The binder covered a largely nonpolar surface of a SnoaL-like domain-containing protein from Gammaproteobacteria, spanning one side of a helix, nearby loops and several glycine-rich strands.

Target sequence: MNSPSQTQDETRIRQLTETFEKATVRKDLDTIMAQYAADVRAFDAVGPLQFKGADAYRQHWQNCFDFCQGEGYFEISELEVNVSGDLAYSHFLSHCGGTDEKGDMQSGWMRGSRCWRRQDGDWKVVHEHFSMPFDMASGQVNFGIEPEPRAGIAS

Starting 65-residue minibinder: RRRRRRRFNLSPEVRRQLRDVIRKYADDDDGFGEMLKELRAILRRNGEPFPSFSLFQFLAEVLSD

This is the structural model for those sequences.
């Protein structure tokens, strides 16, 4: 199952995911965009139905960062990575939010998936998908859903 | 005490203005950036803070009942 090269590839993708996580918090658009293939296809949770190509997706990231002020909180958890040759996929939960003036945290959970392709000796994201579930009764996005507690620990 | 504040604390009037803008652009794939500019203008004009986290969560909160 885990050959040495698959272990190295998984480790690299986990490193790139951490880089993405930190770059998102700091709104470091150049670092974020360096991870995408020029022909990336992206499905974000807001905006147009899809983004075709890194240039369109860069503009979308920029628009979102221009709207949001200050530093926030963005953490990836439950990251799973699977590698097969020159293709890989990963999926995760992301927790984003910020602390208001009174110290109360406002946050919400999304889920994400990334499809990767080996390019020029490293991994590039060729597809990315972020979403949130909606509440069946109201038809509205459900910000109250939280992940299960970590396995083996109830607290 | 007041009801707990969990997300954005927008007045009903500001919320209505934001909703009207979002609806204006609902079917305009090319207008998302322009929509954000208009939303920003409403928040600034009314002295409201900008969100510090996911834009998606802000937009959904504005649209929620």
């Amino acid at each position: 199952m885990n050959s040495p090269s698959q272990t190295q590839d998984e480790t690299r993708i986990r490193q790139l995911t951490e880089t993405f996580e930190k770059a998102t918090v700091r709104k470091d658009l150049d670092t974020i965009m360096a991870q995408y293939a020029a022909d990336v296809r992206a499905f974000d949770a807001v905006g147009p139905l899809q983004f075709k190509g890194a240039d369109a997706y860069r503009q979308h990231w920029q628009n979102c960062f221009d709207f949001c002020q200050g530093e926030g909180y963005f953490e990836i958890s439950e990251l799973e990575v699977n590698v097969s040759g020159d293709l890989a996929y990963s999926h995760f939960l992301s927790h984003c939010g910020g602390t208001d003036e009174k110290g109360d945290m406002q946050s919400g959970w999304m889920r994400g998936s990334r499809c990767w392709r080996r390019q020029d000796g490293d991994w590039k994201v060729v597809h990315e998908h972020f979403s949130m579930p909606f509440d069946m009764a109201s038809g509205q996005v459900n910000f109250g859903i939280e992940p299960e507690p970590r396995a083996g620990i109830a607290s | 005490r007041r009801r707990r504040r969990r997300r954005f604390n927008l007045s009903p009037e500001v919320r209505r203005q934001l909703r009207d803008v979002i609806r204006k652009y609902a079917d305009d794939d090319d207008g998302f950036g322009e929509m954000l500019k208009e939303l920003r203008a409403i928040l600034r004009r009314n002295g409201e803070p900008f969100p510090s986290f996911s834009l998606f969560q802000f937009l959904a909160e504005v649209l929620s009942d």

At the start, the binder's helix 2 lay against the target's V46 to P48 loop and the helix bearing H60, N63 and F67. A connecting loop passed target Q69, and binder helix 3 reached target M132, V141 and F143. Every statement about binding here rests on a prediction, and the structures too were computed rather than measured. All mutations were in the binder.

## Variant 1: D65Q

D65, the binder's last residue, grazed target Q140. With glutamine there, predicted binding was essentially unchanged, and the starting design stayed. Q65 had no lasting target contact, suggesting that the terminal charge mattered little.

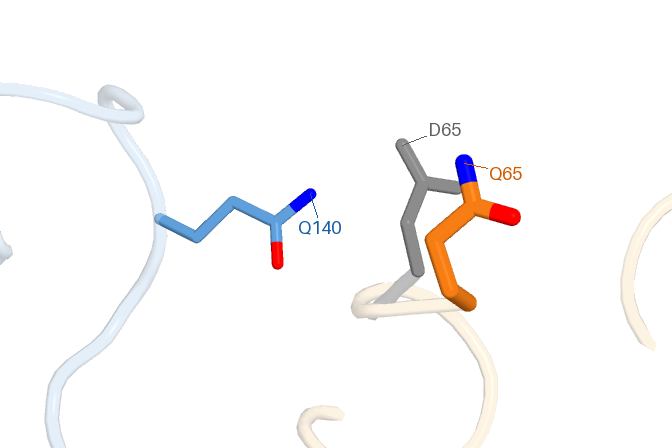
D65Q near target Q140, with the old side chain in gray, the new one in orange and target residues in blue. Each close-up shows one of several predicted models, with close polar atoms joined by dashes; the discussion ignores those that don't recur across predictions.

## Variant 2: F32K+A60V+D65L

F32 in helix 2 rested on target V46, G47, P48 and H60. A60 in helix 3 touched target V141 and F143, and terminal D65 brushed target Q140. Predicted affinity decreased sharply, and the variant was dropped. No reliable binding arrangement emerged. A charged lysine on that mostly nonpolar patch was a plausible cause, though untested alone.

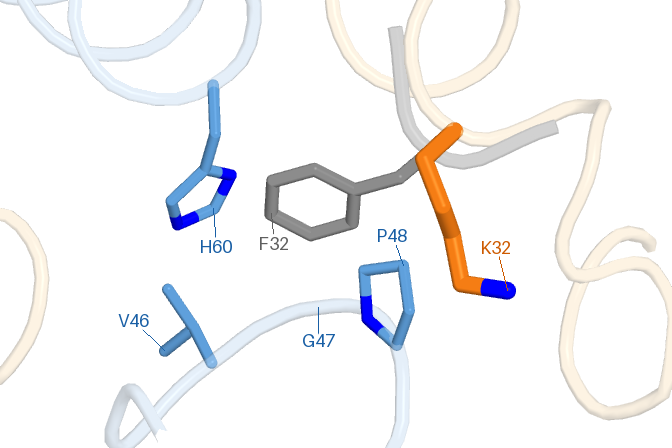
F32K overlaid on the earlier complex, with target V46, G47, P48 and H60.

## Variant 3: F58H

F58 in helix 3 leaned against target F67. Histidine was computed to be unfavorable and was not kept. The model could not place this binder with confidence; the smaller, more polar ring probably made a poorer partner for phenylalanine.

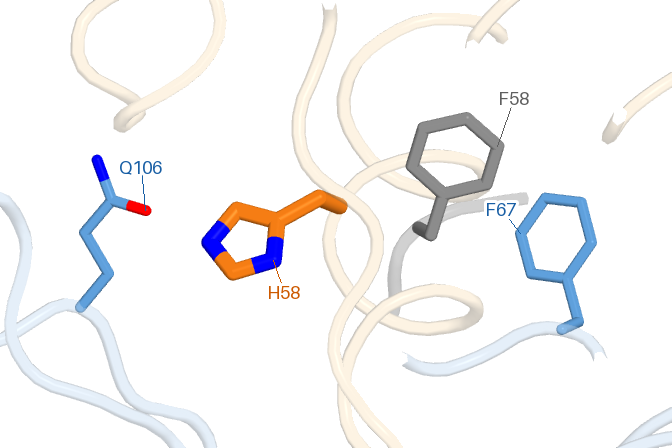
F58H overlaid on the earlier complex, with target F67 and Q106.

## Variant 4: L55P

L55, early in helix 3, contacted target C64 and F67. Proline improved predicted binding, and this became the best design so far. P55 kept both partners, while binder R6 gained contact with target D104 and binder S52 a backbone hydrogen bond to target K27. Proline often suits the start of a helix and may have steadied this one.

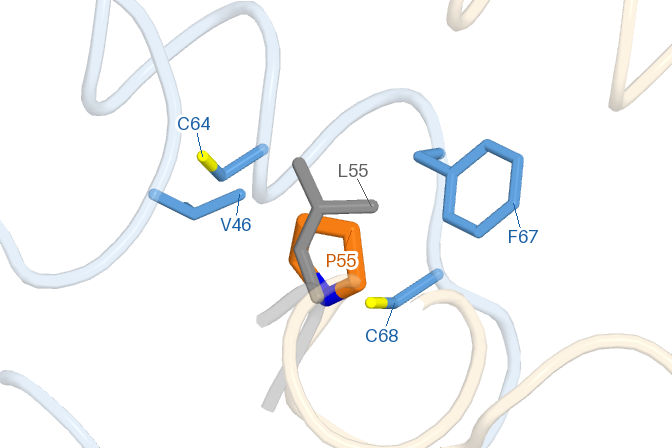
L55P with target V46, C64, F67 and C68.

## Variant 5: R3N+R4K+L43F

In the N-terminal tail, R3 lay on target M105 and R4 skimmed it; L43 in helix 2 only just reached target F67. The combination was expected to reduce affinity greatly and was discarded. With no dependable model of the complex, contacts could not explain the loss.

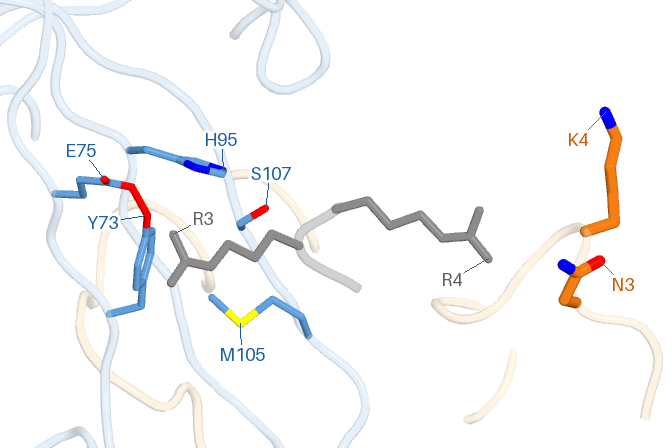
R3N+R4K overlaid on the earlier complex, with target Y73, E75, H95, M105 and S107.

## Variant 6: F56W

F56 in helix 3 sat among target A45, V46, M132, V141 and F143. Tryptophan left predicted binding about the same and was not adopted. It traded target A45 for M110, so the site apparently accepted a larger ring without rewarding it.

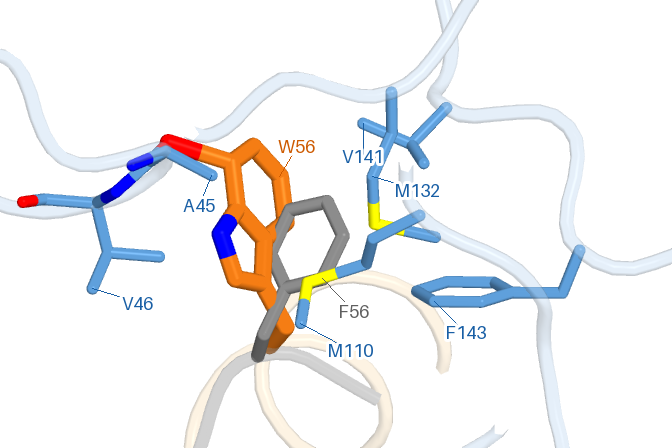
F56W with target A45, V46, M110, M132, V141 and F143.

## Variant 7: R2Y+R3W

In the tail, R2 had no regular partner and R3 touched target M105. The pair was computed to be neutral and was not retained. Neither ring settled on the target, and binder R6 left target D104, suggesting that these tail contacts were dispensable.

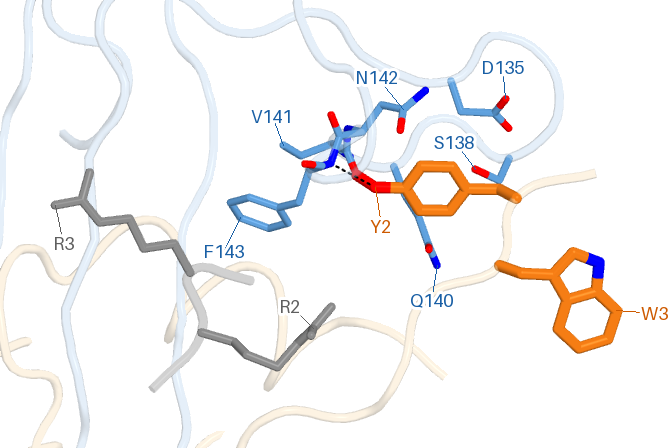
R2Y+R3W with the earlier binder overlaid, near target D135, S138 and Q140 to F143.

## Variant 8: L36A

L36 in helix 2 nestled against target N63 and F67. Alanine caused a large decrease in predicted affinity, so leucine stayed. The binder's placement became uncertain, probably because a methyl group could not fill the space against the target helix.

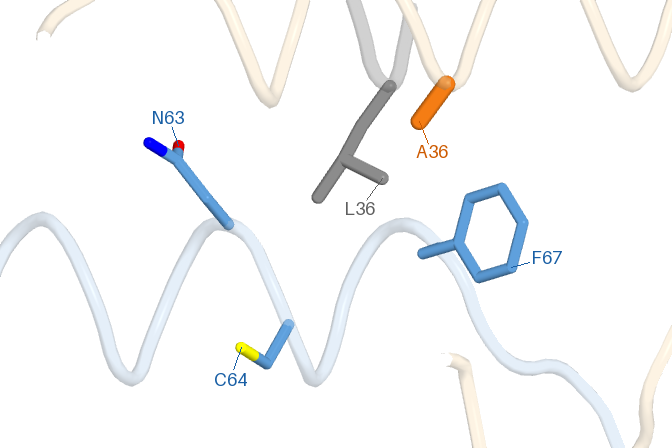
L36A with target N63, C64 and F67.

## Variant 9: R40K+F56A+Q57F

R40 in helix 2 hydrogen-bonded to the backbone of target D66 and lay on F67. In helix 3, F56 occupied the patch around target V46 and M132, while Q57 touched target F143 and hydrogen-bonded to the S107 backbone. Together the mutations were expected to enhance affinity, and all three were carried forward.

K40 preserved arginine's contacts, and A56 retained only target M132. F57 spread across target C96, G108, M110, M132 and F143. Glycine leaves a strand open to a flat ring, so moving the aromatic group along by one position may have buried it better, although no mutation was isolated.

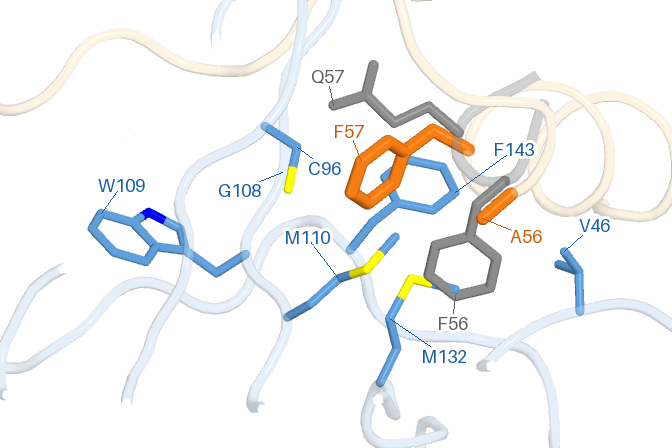
F56A+Q57F with target V46, C96, G108, W109, M110, M132 and F143.

## Variant 10: F32Y

Helix 2's F32 still covered target V46, G47, P48 and H60. Predicted binding was reduced with tyrosine, which was set aside. Y32 had the same partners, so contacts did not explain the decrease; partly burying a hydroxyl may have been costly.

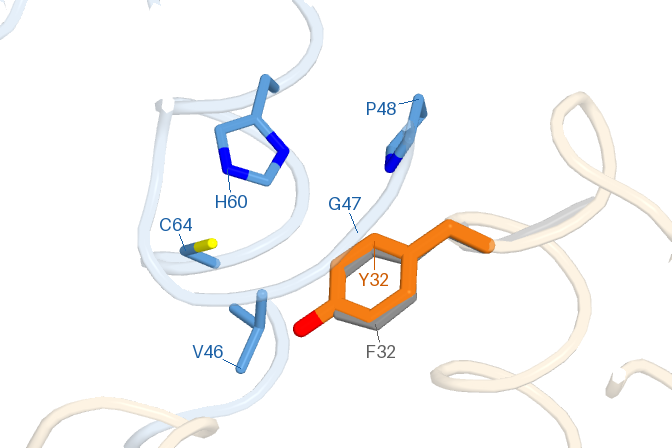
F32Y with target V46, G47, P48, H60 and C64.

## Variant 11: L36Y+P49K+S54I

L36 in helix 2 met target N63 and F67. In the connecting loop, P49 touched target D100 and K102, and S54 grazed target C68 and M110. This set was computed to be strongly unfavorable and went no further.

Y36 added target C64, K49 formed a salt bridge with target E101, and I54 reached target F74 and C96. However, binder S52 lost target G98 and binder A56 lost M132. The bulkier residues may have unseated the loop and helix 3.

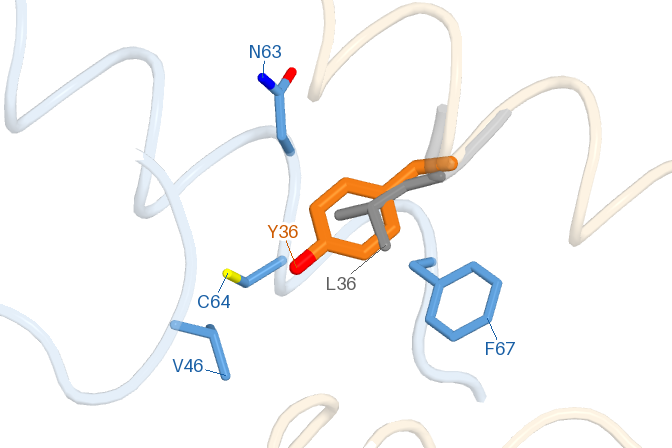
L36Y with target V46, N63, C64 and F67.

## Variant 12: R7K+F8A+F50M

In the tail, R7 made a backbone hydrogen bond to target Q106, which F8 also touched. F50 in the connecting loop rested on target Q69. Predicted affinity hardly moved, and the best design so far stood. K7 and A8 lost their hold, while M50 touched target F67 and Q69. Neither aromatic ring seemed essential.

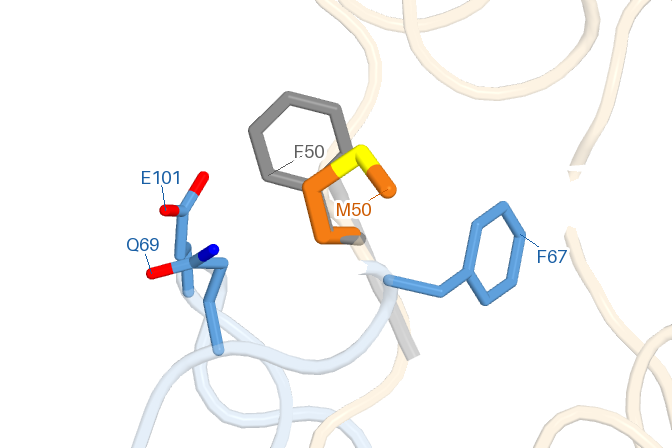
F50M with target F67, Q69 and E101.

## Variant 13: F50P+S52A

In the connecting loop, F50 lay on target Q69. S52 touched target G98 and hydrogen-bonded to target K27 and the backbones of T99 and D100. Predicted affinity increased, making this the best design so far.

P50 kept target Q69, and A52 fitted against target G70, G98 and T99 without serine's hydrogen bonds. Binder R44 gained a hydrogen bond to target Q69, and binder F57 reached target W109. A stiffer, less polar loop may have seated better, though the two contributions could not be separated.

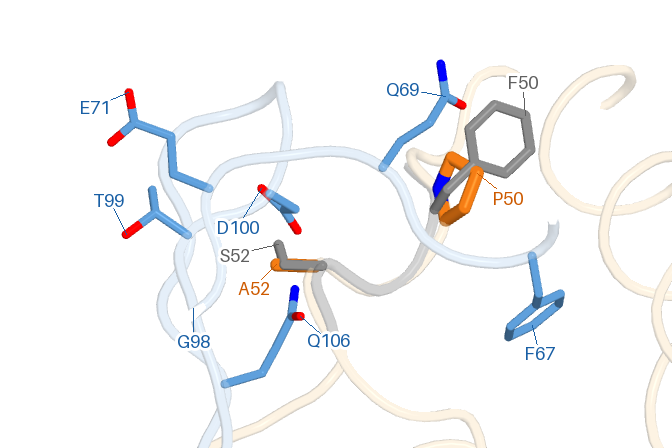
F50P+S52A with target F67, Q69, E71, G98, T99, D100 and Q106.

## Variant 14: R2H+L36F

R2 in the tail lacked a stable partner, and L36 in helix 2 contacted target N63 and F67. The pair reduced predicted binding and was dropped. H2 brushed target E146 and F36 added target C64, but binder R44 lost its bond to target Q69. Since R2 had been replaced before without harm, excess bulk at 36 was the likelier cause.

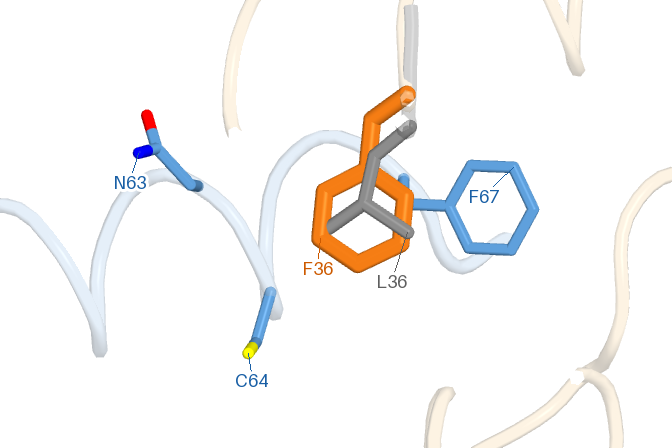
L36F with target N63, C64 and F67.

## Variant 15: D29Q

D29, in the loop before helix 2, skimmed target P48. Glutamine made no clear difference to predicted affinity and was not kept. Q29 hydrogen-bonded to the backbone of target L49, a bond perhaps worth little at an edge where water competes.

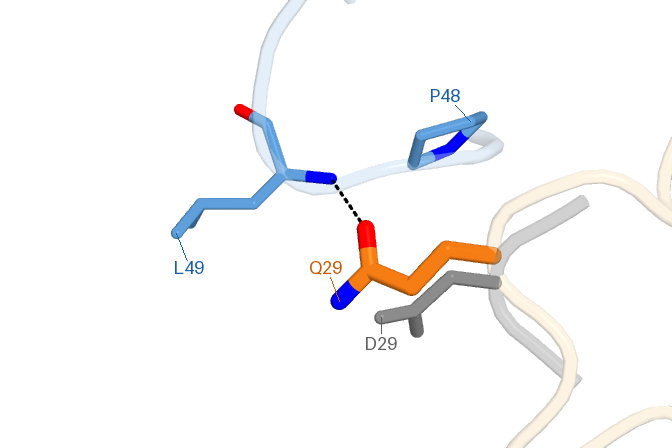
D29Q with target P48 and L49.

## Variant 16: L36D+R44K+F57L

In helix 2, L36 touched target N63 and F67, and R44 hydrogen-bonded to target Q69. F57 in helix 3 covered target C96, G108 to M110, M132 and F143. Predicted binding was greatly reduced, and the variant was discarded.

D36 kept only target F67, K44 lost its bond, and L57 gave up target W109, M110 and M132. Binder F32 also slid from target V46, G47 and H60 toward N63 and F67. A carboxylate in leucine's place plausibly displaced helix 2, though all three mutations may have contributed.

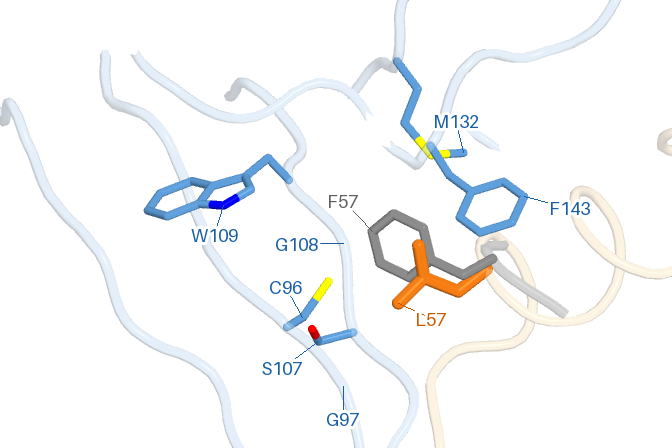
F57L with target C96, G97, S107, G108, W109, M132 and F143.

## Variant 17: R1V

R1, at the tip of the tail, had no persistent target contact. Valine was computed to be neutral and was not adopted. It too stayed free of the target, which probably explained the result.

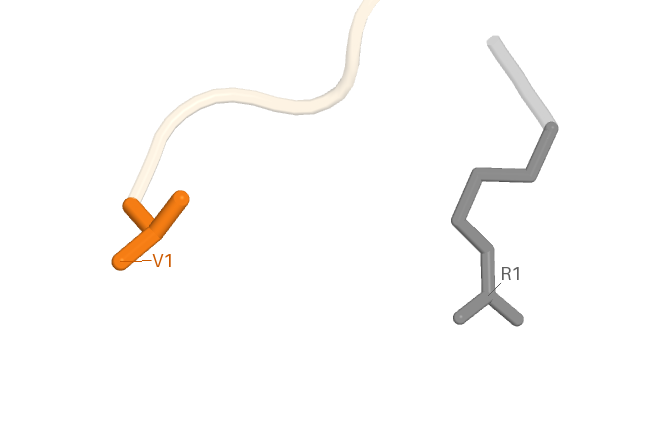
R1V with the earlier binder overlaid and no target residue close enough to draw.

## Variant 18: R5E+E61D+S64A

R5 in the tail had no regular partner, E61 in helix 3 touched target F143, and S64 near the C-terminus grazed target Q140 and F143. Predicted binding was about unchanged, so none was retained. E5 stayed free, D61 brushed target F143, and A64 brushed target Q140. These positions appeared peripheral.

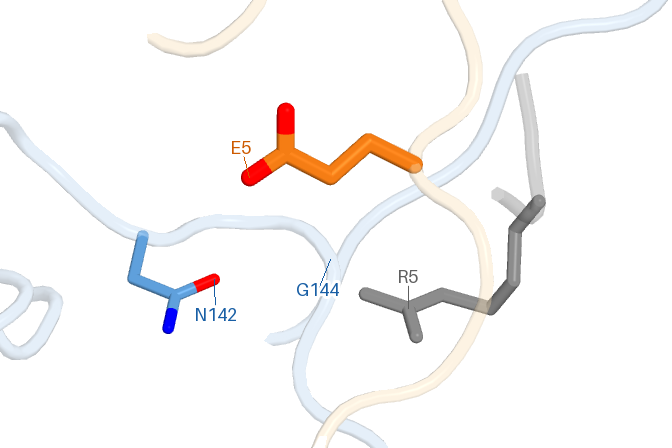
R5E with the earlier binder overlaid, near target N142 and G144.

## Variant 19: P49A+F53Y+F57I

In the connecting loop, P49 touched target D100 and K102, and F53 lay on target C96 and G97. Helix 3's F57 spanned the patch from target C96 to F143. No appreciable change in affinity was expected, and the best design so far stood. A49 kept its partners, Y53 added target Q106 and S107, and I57 retained only target G108 and F143. Tyrosine may have offset the smaller isoleucine, or position 57 may not have required a ring.

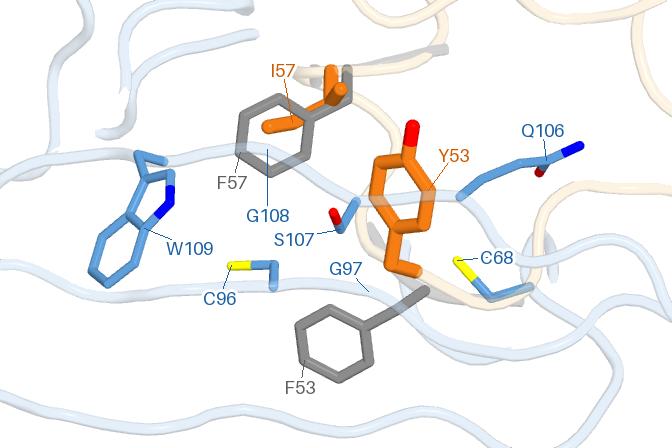
F53Y+F57I with target C68, C96, G97 and Q106 to W109.

## The final design and what the predictions favored

The overall best was variant 13, carrying R40K+F50P+S52A+L55P+F56A+Q57F. Its interface was confidently modelled, and its predicted binding was far better than the starting design's.

Final sequence: RRRRRRRFNLSPEVRRQLRDVIRKYADDDDGFGEMLKELKAILRRNGEPPPAFSPAFFLAEVLSD

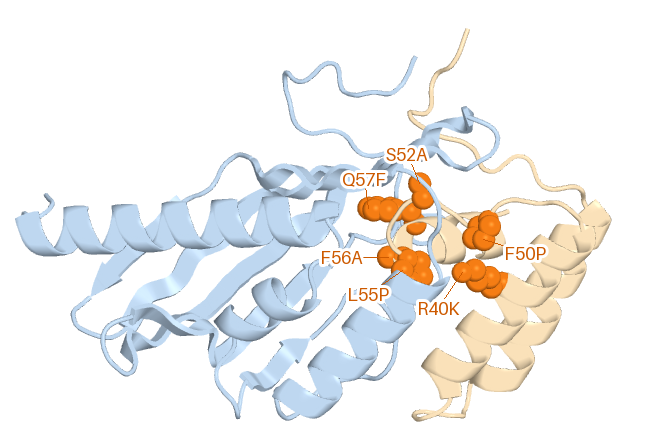
The final complex, with the target in pale blue, the binder in pale orange and side chains differing from the start as orange spheres.

The predictions favored nonpolar side chains of fitting size around target F67: leucine at binder position 36, phenylalanine at 58 and proline at 55. Binder F32 suited the target's V46 to P48 loop and H60. Binder F57, introduced with A56 and K40, covered the patch around target G108, M110 and M132, although isoleucine was tolerated alongside P49A+F53Y.

Along target Q69 and G98, the predictions favored a compact binder loop with P50 and A52. Binder K40 and R44 supplied hydrogen bonds to the target's D66 backbone and Q69, while most changes at the binder's ends mattered little.

The changes to avoid, by these predictions, were added polarity at binder positions 32 and 58 and any tested departure from leucine at 36, whether smaller, aromatic or charged, though only alanine was tried there alone.